A phenylalanine on a strand is the landmark of this site: a flat, greasy aromatic ring beside a valine and an alanine, with lysines and a glutamate not far away. It belongs to a Reelin domain-containing protein from Delphacidae, the planthoppers, and the binder is a nanobody (VHH). Every structure here is a computed model, and every reported effect rests on how a structure prediction model scored the interface; nothing was measured.

Target: MAVKFVLFGSLLCLSIVQRVHSFATGAPTGACQDLVPQHGVDGQKSASPYVIQPALTKIKPGGKTEIVIFAPKRQSFKGFIVQARVGEIPYGTFEPSSQYSLLDCSNGKRNTATHKNADEKQNVTLVWTAPAKLRESVKFTATVAKNGGEFWIAQKSVPVQIQ

Starting nanobody: QVQLQESGGGLVQAGGSLRLSCAASGSTSGILNMGWYRQAPGKEREFVAAIHRDGVPQYADSVKGRFTISRDNAKNTVYLQMNSLKPEDTAVYYCAVYKLGGTFKEYWGQGTQVTVSS

Co-folded model of the target and the binder:
Amino acid sequence: MAVKFVLFGSLLCLSIVQRVHSFATGAPTGACQDLVPQHGVDGQKSASPYVIQPALTKIKPGGKTEIVIFAPKRQSFKGFIVQARVGEIPYGTFEPSSQYSLLDCSNGKRNTATHKNADEKQNVTLVWTAPAKLRESVKFTATVAKNGGEFWIAQKSVPVQIQ
Amino acid sequence: QVQLQESGGGLVQAGGSLRLSCAASGSTSGILNMGWYRQAPGKEREFVAAIHRDGVPQYADSVKGRFTISRDNAKNTVYLQMNSLKPEDTAVYYCAVYKLGGTFKEYWGQGTQVTVSS
Repeated sequence: MAVKFVLFGSLLCLSIVQRVHSFATGAPTGACQDLVPQHGVDGQKSASPYVIQPALTKIKPGGKTEIVIFAPKRQSFKGFIVQARVGEIPYGTFEPSSQYSLLDCSNGKRNTATHKNADEKQNVTLVWTAPAKLRESVKFTATVAKNGGEFWIAQKSVPVQIQ
Repeated sequence: QVQLQESGGGLVQAGGSLRLSCAASGSTSGILNMGWYRQAPGKEREFVAAIHRDGVPQYADSVKGRFTISRDNAKNTVYLQMNSLKPEDTAVYYCAVYKLGGTFKEYWGQGTQVTVSS
């Protein structure tokens, strides 16, 4: 989905019908590097109320783990984008699910998961598979959005050892 | 479902120590993460520390180096050793337990008061 915003002052400069950055159907591929869903809107500076929790903290290469994104005390969120990273580089693949959509980031395949709709979510469970030859620790790194104007950028999980 | 019983709170002078305990009972299989949050009067509840069943801990920046979290999986009990306590650590401390198994669930204790006098 795309929506164009036209302001009085900006009507002279452009027409925008498409909200390329629409959080209703998932984060755009432009968010692959910095995990920022909408540039020009600052992320929140406060501590994130959201948690990214892997089910396992040690798996073998090619192994799998579930990951839960949630907020304590039944808070909700409308959007997210998540990767398993070593440093700034995403690795591994997420399994398809009805709960989220997949993106191909940084020349990888299905290494990024994002929300499928803008419905209020209490939690999302994802399944991630480590690369067959990676022997590093990854941290699941996610931006979680309460709404389009309130999001916490690139929050990290505890590390998961691939060994 | 899961019942949580906290203990170990109380009054202590600044610089002192306390050890909190939280025992989980009931349907405890599938417990993944156990930890502590705290809430001072007039403030939002904030994360303190958590520990994964594999023993990997996580701490809020404000307590790192002073608090140590541990767990005994056989007893389904989490401990928070609080050293070098400061007046700003005064709060109600809540045990939190998270389960994963198809459906994610969270459980909360009743809370235990920690008061640090100057």

Residues are numbered sequentially along each chain, not by an antibody scheme. The landmark is Phe70, flanked by Val68 and Ala71. Around it lie Gln53, Pro54 and Glu66 on strands, and Ala55, Thr57, Lys73 and Val158 in loops. The starting nanobody had no reliable predicted placement on the target. Each mutant was compared with the reference, the best design up to that point.

## Tyr98→Val

Following Tyr98→Val, in CDR3, predicted binding to the target was essentially unaltered, and the reference stayed as it was. Neither version docked reliably in the model, so there were no trustworthy contacts with which to compare the aromatic side chain and the smaller aliphatic one.

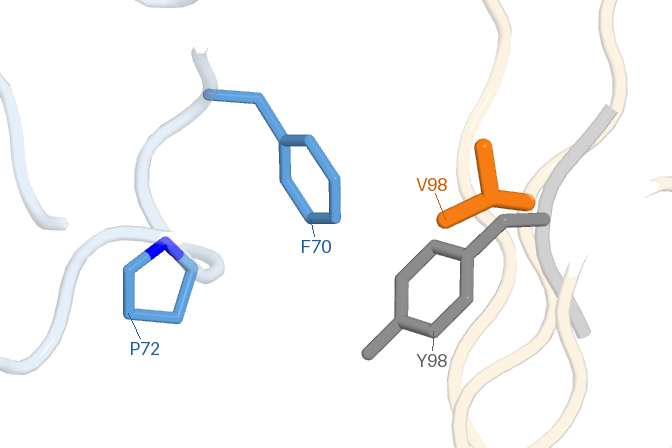
Close-up of Tyr98→Val, with the old side chain in gray, the new one in orange, and target residues Phe70 and Pro72 in blue. Only one of the repeated predictions is pictured each time, with dashes for its possible hydrogen bonds; the description keeps to bonds found in a majority of the models.

## Tyr98→Phe

The predicted effect of Tyr98→Phe on binding, judged against the reference, was a large improvement, and this mutant became the new reference. The model now placed the binder with confidence, and Phe98 lay against the target's Phe70. Losing tyrosine's hydroxyl probably suited this greasy, aromatic contact.

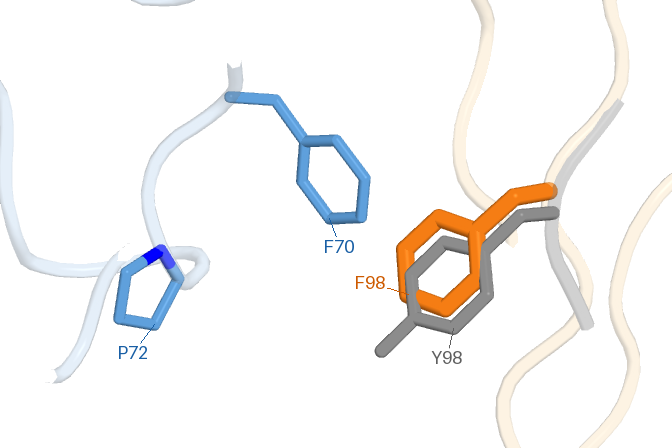
Close-up of Tyr98→Phe near target residues Phe70 and Pro72.

## Phe104→Tyr

For the binder carrying Phe104→Tyr, also in CDR3, association with the target was predicted to be strongly disfavored relative to the reference, which was kept. Phe104 had rested on the target's Val68, Phe70 and Asn123; with Tyr104 the model lost its reliable placement. The added hydroxyl may have been a poor fit for a largely apolar contact.

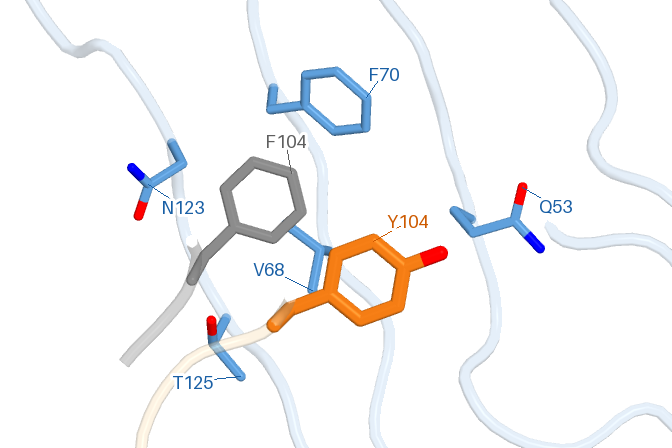
Close-up of Phe104→Tyr, with target residues Gln53, Val68, Phe70, Asn123 and Thr125.

## Asn33→Ala

The predicted outcome of Asn33→Ala, in CDR1, for engagement of the target was an improvement, and the mutation was carried forward. Asn33 had hydrogen-bonded to the target's Gln53 and packed against it. Ala33 kept only a marginal contact there, while the binder's His52 moved onto Gln53. The smaller side chain may have made room for that exchange.

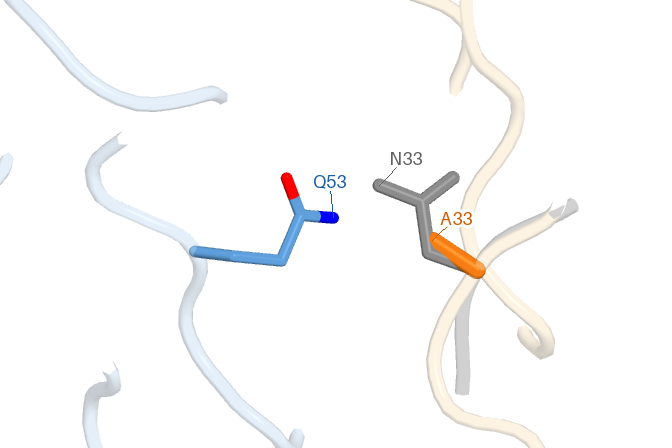
Close-up of Asn33→Ala beside target residue Gln53.

## Leu32→Ile

Adding Leu32→Ile, next door in CDR1, was predicted to make binding tighter, and the mutant became the reference. Both side chains packed on the target's Gln53 and Ala55, and the binder's Leu100 gained a contact with Thr125. The two residues are equally greasy, so the difference probably lay in shape, though the contacts show little of it directly.

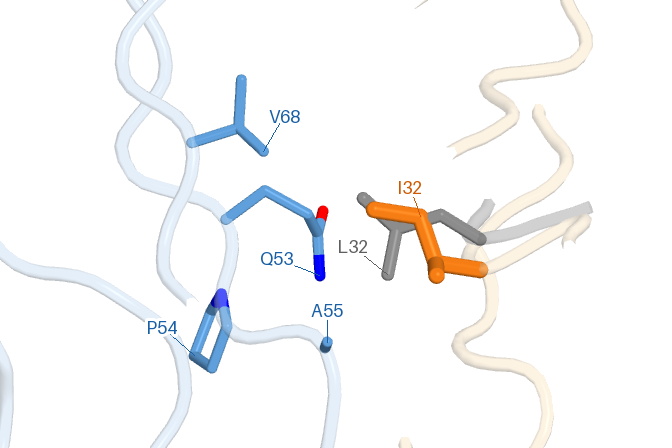
Close-up of Leu32→Ile, with target residues Gln53, Pro54, Ala55 and Val68.

## Phe104→Tyr, on the updated reference

Following Phe104→Tyr, now tried alongside Phe98, Ala33 and Ile32, predicted binding was greatly reduced, and the reference was kept. This time the binder stayed docked, and Tyr104 touched the same target residues as Phe104: Val68, Phe70 and Asn123. With the contacts unchanged, the cost of placing a hydroxyl in this setting is a plausible but unproven reason.

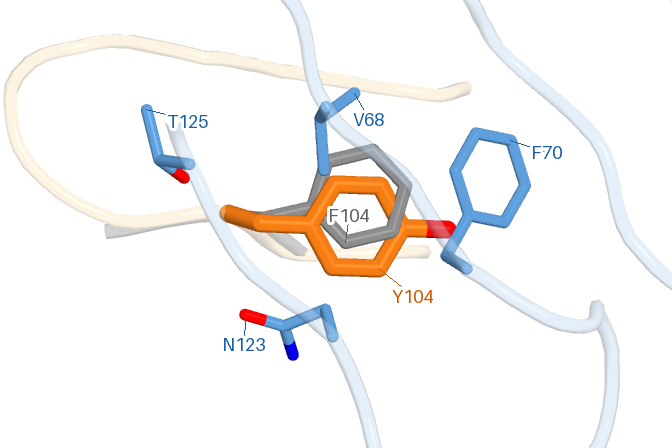
Close-up of Phe104→Tyr on the updated reference, with target residues Val68, Phe70, Asn123 and Thr125.

## Leu100→Lys/Glu106→Trp

The predicted effect of Leu100→Lys/Glu106→Trp on binding, judged against the reference, was a reduction, so neither mutation was kept. Leu100 had packed on the target's Glu66, Val68 and Thr125; Lys100 formed a salt bridge with Glu66 instead. Glu106 had hydrogen-bonded to the backbone of Lys73 and packed on Pro72 and Arg74, whereas Trp106 lay on Phe70. The whole binder also shifted, and His52 and Arg53 lost hydrogen bonds to the backbone of Pro54 and Ala55. The new salt bridge evidently did not offset the other changes, but the pair cannot be untangled.

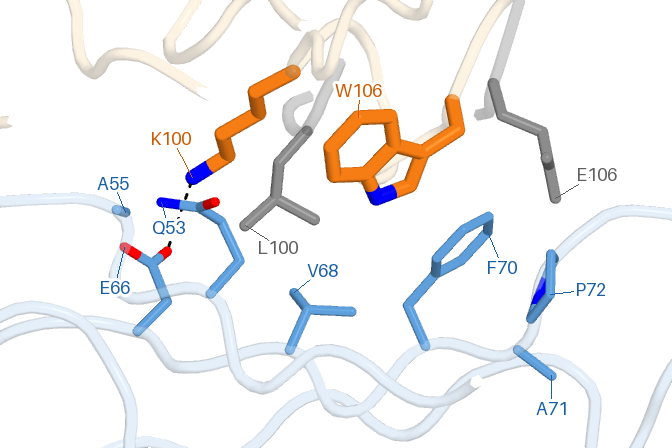
Close-up of Leu100→Lys/Glu106→Trp, with target residues Gln53, Ala55, Glu66, Val68, Phe70, Ala71 and Pro72.

## Phe98→His

For the binder carrying Phe98→His, association with the target was predicted to be strongly disfavored relative to the reference, which remained in place. His98 still packed on the target's Phe70 and added a hydrogen bond to Gln53, but Glu106 lost its hydrogen bond to the backbone of Lys73. As with tyrosine at this position, the more polar ring probably suited Phe70 less well than phenylalanine.

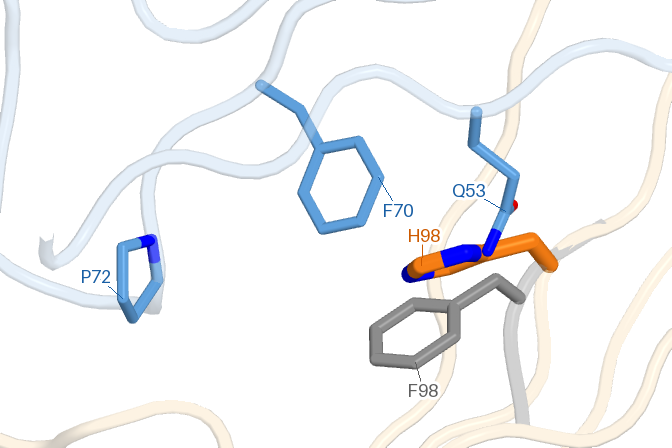
Close-up of Phe98→His, with target residues Gln53, Phe70 and Pro72.

## Leu100→His

The predicted outcome of Leu100→His for engagement of the target was a severe loss, and leucine was retained. His100 hydrogen-bonded to the target's Glu66 but gave up Leu100's packing on Glu66, Val68 and Thr125. Elsewhere, Glu44 gained a salt bridge with Lys146, while Asp54 lost its hydrogen bond to the backbone of Thr57. The polar gains probably did not repay the lost greasy packing.

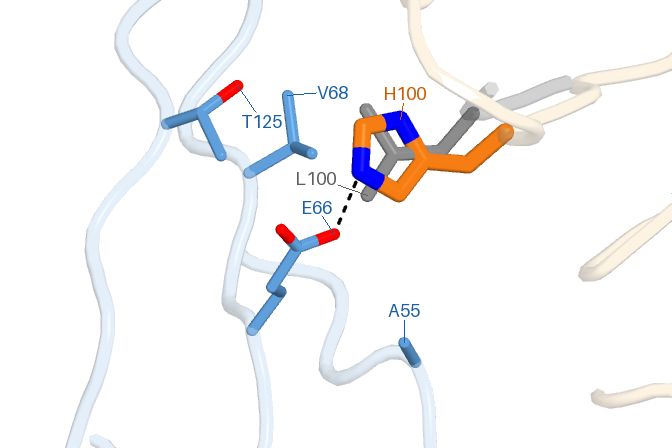
Close-up of Leu100→His, with target residues Ala55, Glu66, Val68 and Thr125.

## Ile32→Trp

Adding Ile32→Trp was predicted to make binding much weaker, so isoleucine stayed. Trp32 still covered the target's Gln53 and Ala55 and reached Pro54 as well. Yet Arg53 and Asp54 lost their hydrogen bonds to the backbone of Ala55 and Thr57, and Leu100 came off Val68. The bulky ring may have disturbed its neighbors more than its extra contact was worth.

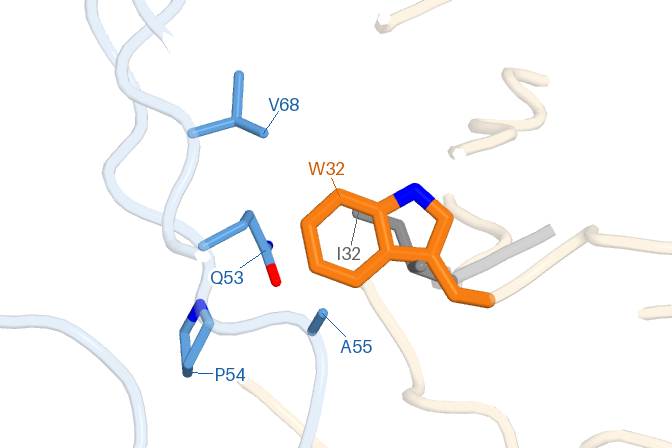
Close-up of Ile32→Trp, with target residues Gln53, Pro54, Ala55 and Val68.

## Phe104→Asp

Following Phe104→Asp, predicted binding to the target was enhanced, and this mutant became the reference. Asp104 had no lasting contact with the target, and the binder settled into a shifted pose. There, Tyr37 hydrogen-bonded to the backbone of Pro49, Phe47 packed on Val51, and Arg45 moved away from the like-charged Lys73. Relief of that repulsion may have helped; the gain should not be read as aspartate replacing phenylalanine's contacts.

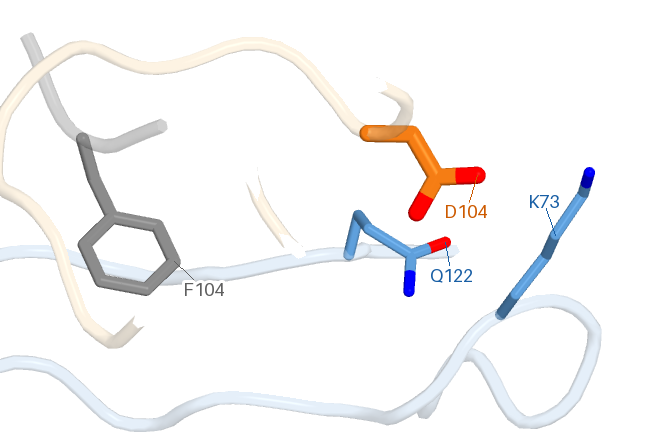
Close-up of Phe104→Asp, with the old binder laid onto the new pose and target residues Lys73 and Gln122 shown.

## Pro57→Phe

The predicted effect of Pro57→Phe, in CDR2, on binding was a large reduction relative to the reference, which was kept. Both side chains only grazed the target's Val158, so the contacts do not explain the drop. A change in the loop itself is possible, since proline is unusually rigid.

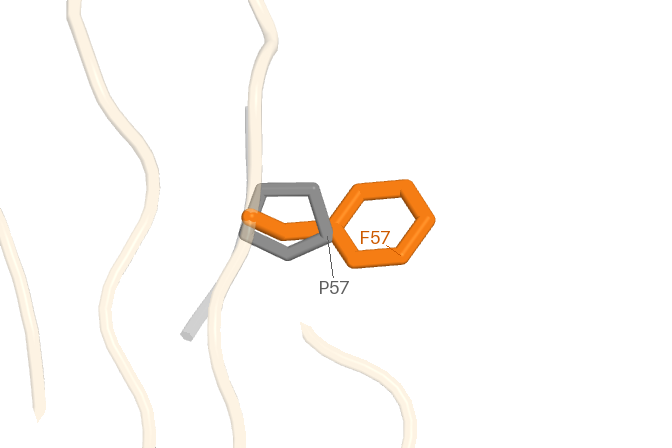
Close-up of Pro57→Phe, with no target residue close enough to be drawn.

## Ala33→Phe

For the binder carrying Ala33→Phe, association with the target was predicted to be disfavored relative to the reference, so alanine stayed. Phe33 packed on the target's Gln53 and Phe70, Gln58 gained a hydrogen bond to Gln53, and Phe98 reached Val68. Against these gains, Ile32 lost its packing on Gln53, perhaps crowded out by the larger ring.

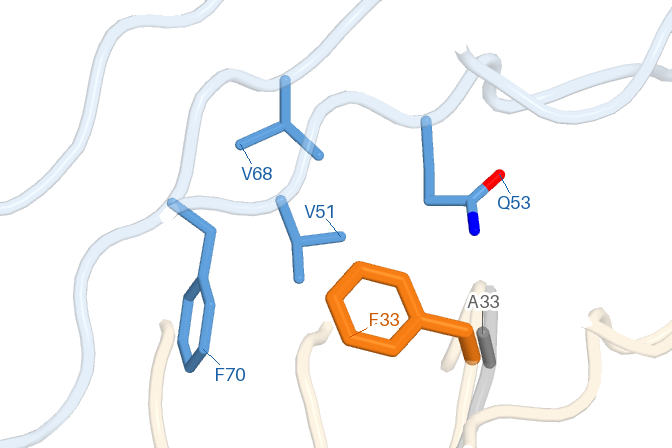
Close-up of Ala33→Phe, with target residues Val51, Gln53, Val68 and Phe70.

## Val56→Ile/Gly101→Asn

The predicted outcome of Val56→Ile/Gly101→Asn for engagement of the target was an improvement, and both mutations were carried forward. Ile56, in CDR2, packed on the target's Thr57 and Val158 just as Val56 had. Neither Gly101 nor Asn101, in CDR3, held a lasting contact. Leu100 gained packing on Ala55, while His52 lost a hydrogen bond to that residue's backbone. Isoleucine's extra bulk may have filled the contact slightly better, but the two mutations were never separated.

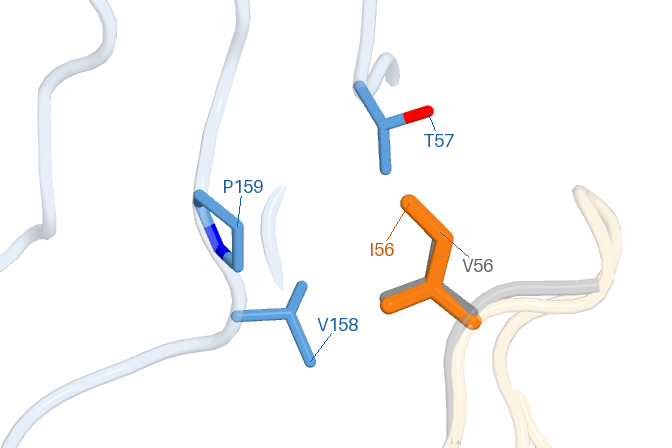
Close-up of Val56→Ile, with target residues Thr57, Val158 and Pro159.

## Ala33→Tyr

Adding Ala33→Tyr was predicted to make binding much weaker, and the reference was unchanged. Tyr33 packed on the target's Gln53 and Pro54 and hydrogen-bonded to the backbone of Pro54. In exchange, Ile32 came away from Gln53 and Phe70, and Tyr37 lost its hydrogen bond to the backbone of Pro49. As with phenylalanine here, size was probably the problem.

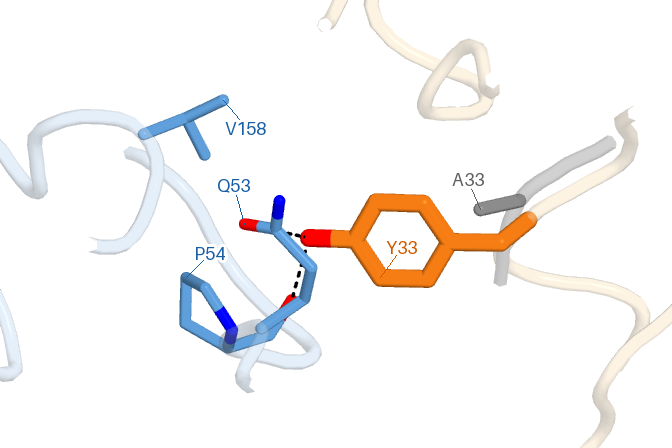
Close-up of Ala33→Tyr, with target residues Gln53, Pro54 and Val158.

## Lys105→Tyr

Following Lys105→Tyr, in CDR3, predicted binding to the target was reduced, so lysine was retained. Lys105 had packed on the target's Asn123, whereas Tyr105 found no lasting contact. Gln58 also lost its hydrogen bond to the backbone of Lys156. The flat ring may simply have been a poor substitute for lysine's long, flexible chain.

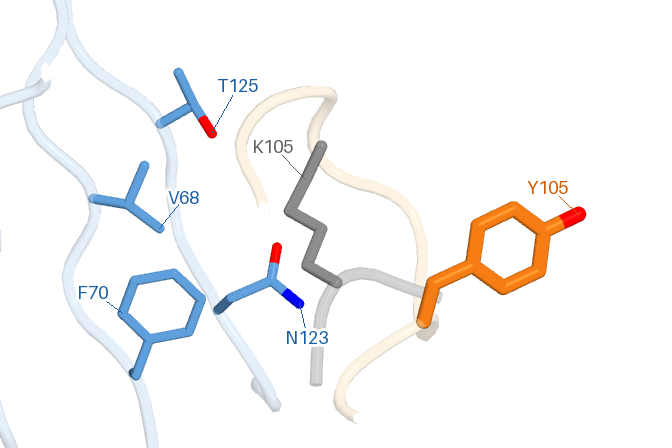
Close-up of Lys105→Tyr, with target residues Val68, Phe70, Asn123 and Thr125.

## Ala33→Arg/Lys105→Thr

The predicted effect of Ala33→Arg/Lys105→Thr on binding was a large reduction relative to the reference, which was kept. The packing of Ala33 on the target's Gln53 and of Lys105 on Asn123 could no longer be relied on, because the model found no dependable placement for the mutant. A large, charged side chain at 33 may have contributed, but the two mutations were not tested apart.

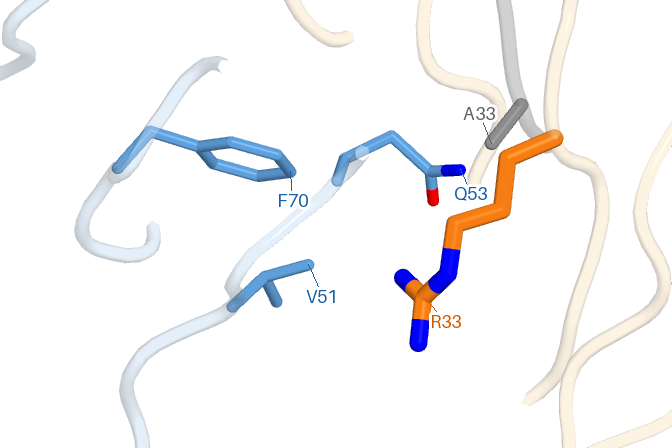
Close-up of Ala33→Arg, with target residues Val51, Gln53 and Phe70.

## The final design and what the target wants

The best design overall was the Val56→Ile/Gly101→Asn mutant, which also carried Leu32→Ile, Asn33→Ala, Tyr98→Phe and Phe104→Asp. It was predicted to bind far better than the starting nanobody.

Final nanobody: QVQLQESGGGLVQAGGSLRLSCAASGSTSGIIAMGWYRQAPGKEREFVAAIHRDGIPQYADSVKGRFTISRDNAKNTVYLQMNSLKPEDTAVYYCAVFKLNGTDKEYWGQGTQVTVSS

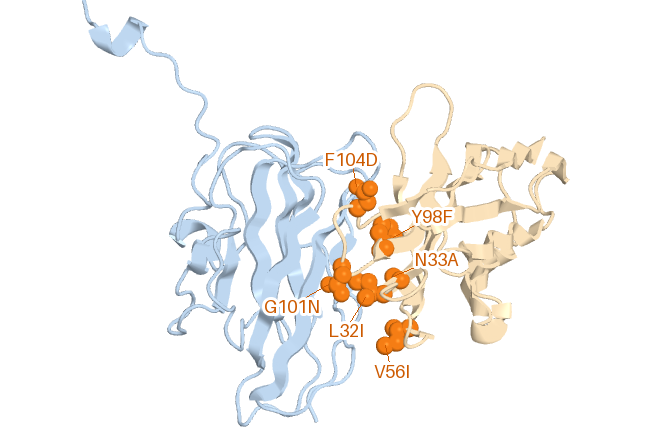
The whole final complex, with the target in pale blue, the binder in pale orange, and side chains that differ from the start as orange spheres.

The predictions favor a greasy center with polar support around it. Position 98 wants phenylalanine against the target's Phe70 and Val51; tyrosine and histidine both fared much worse. Position 100 favors leucine, which packs on Ala55 and Glu66 in the final model. Histidine was a poor trade there, and lysine fared badly in a pair.

In CDR1, position 32 favors isoleucine, over leucine and especially over tryptophan. Position 33, beside Gln53, wants the small alanine: asparagine, phenylalanine and tyrosine were all less favorable, and arginine failed alongside a second mutation.

Around this core, the side chains of His52, Arg53, Asp54 and Gln58 hydrogen-bond to the target's backbone, while Glu44 pairs with Lys146. These residues were never mutated, so their individual worth is unknown. Lysine at 105 is preferred to tyrosine, and proline at 57 to phenylalanine. Isoleucine at 56 and asparagine at 101 have support only as a pair.

Position 104 carries a caution. Tyrosine was strongly disfavored twice, yet aspartate was favored once the binder had shifted and the residue no longer touched the target. What the predictions advise against is bulk at 32 or 33, added polarity against Phe70, and trusting a new contact without checking what its neighbors lose.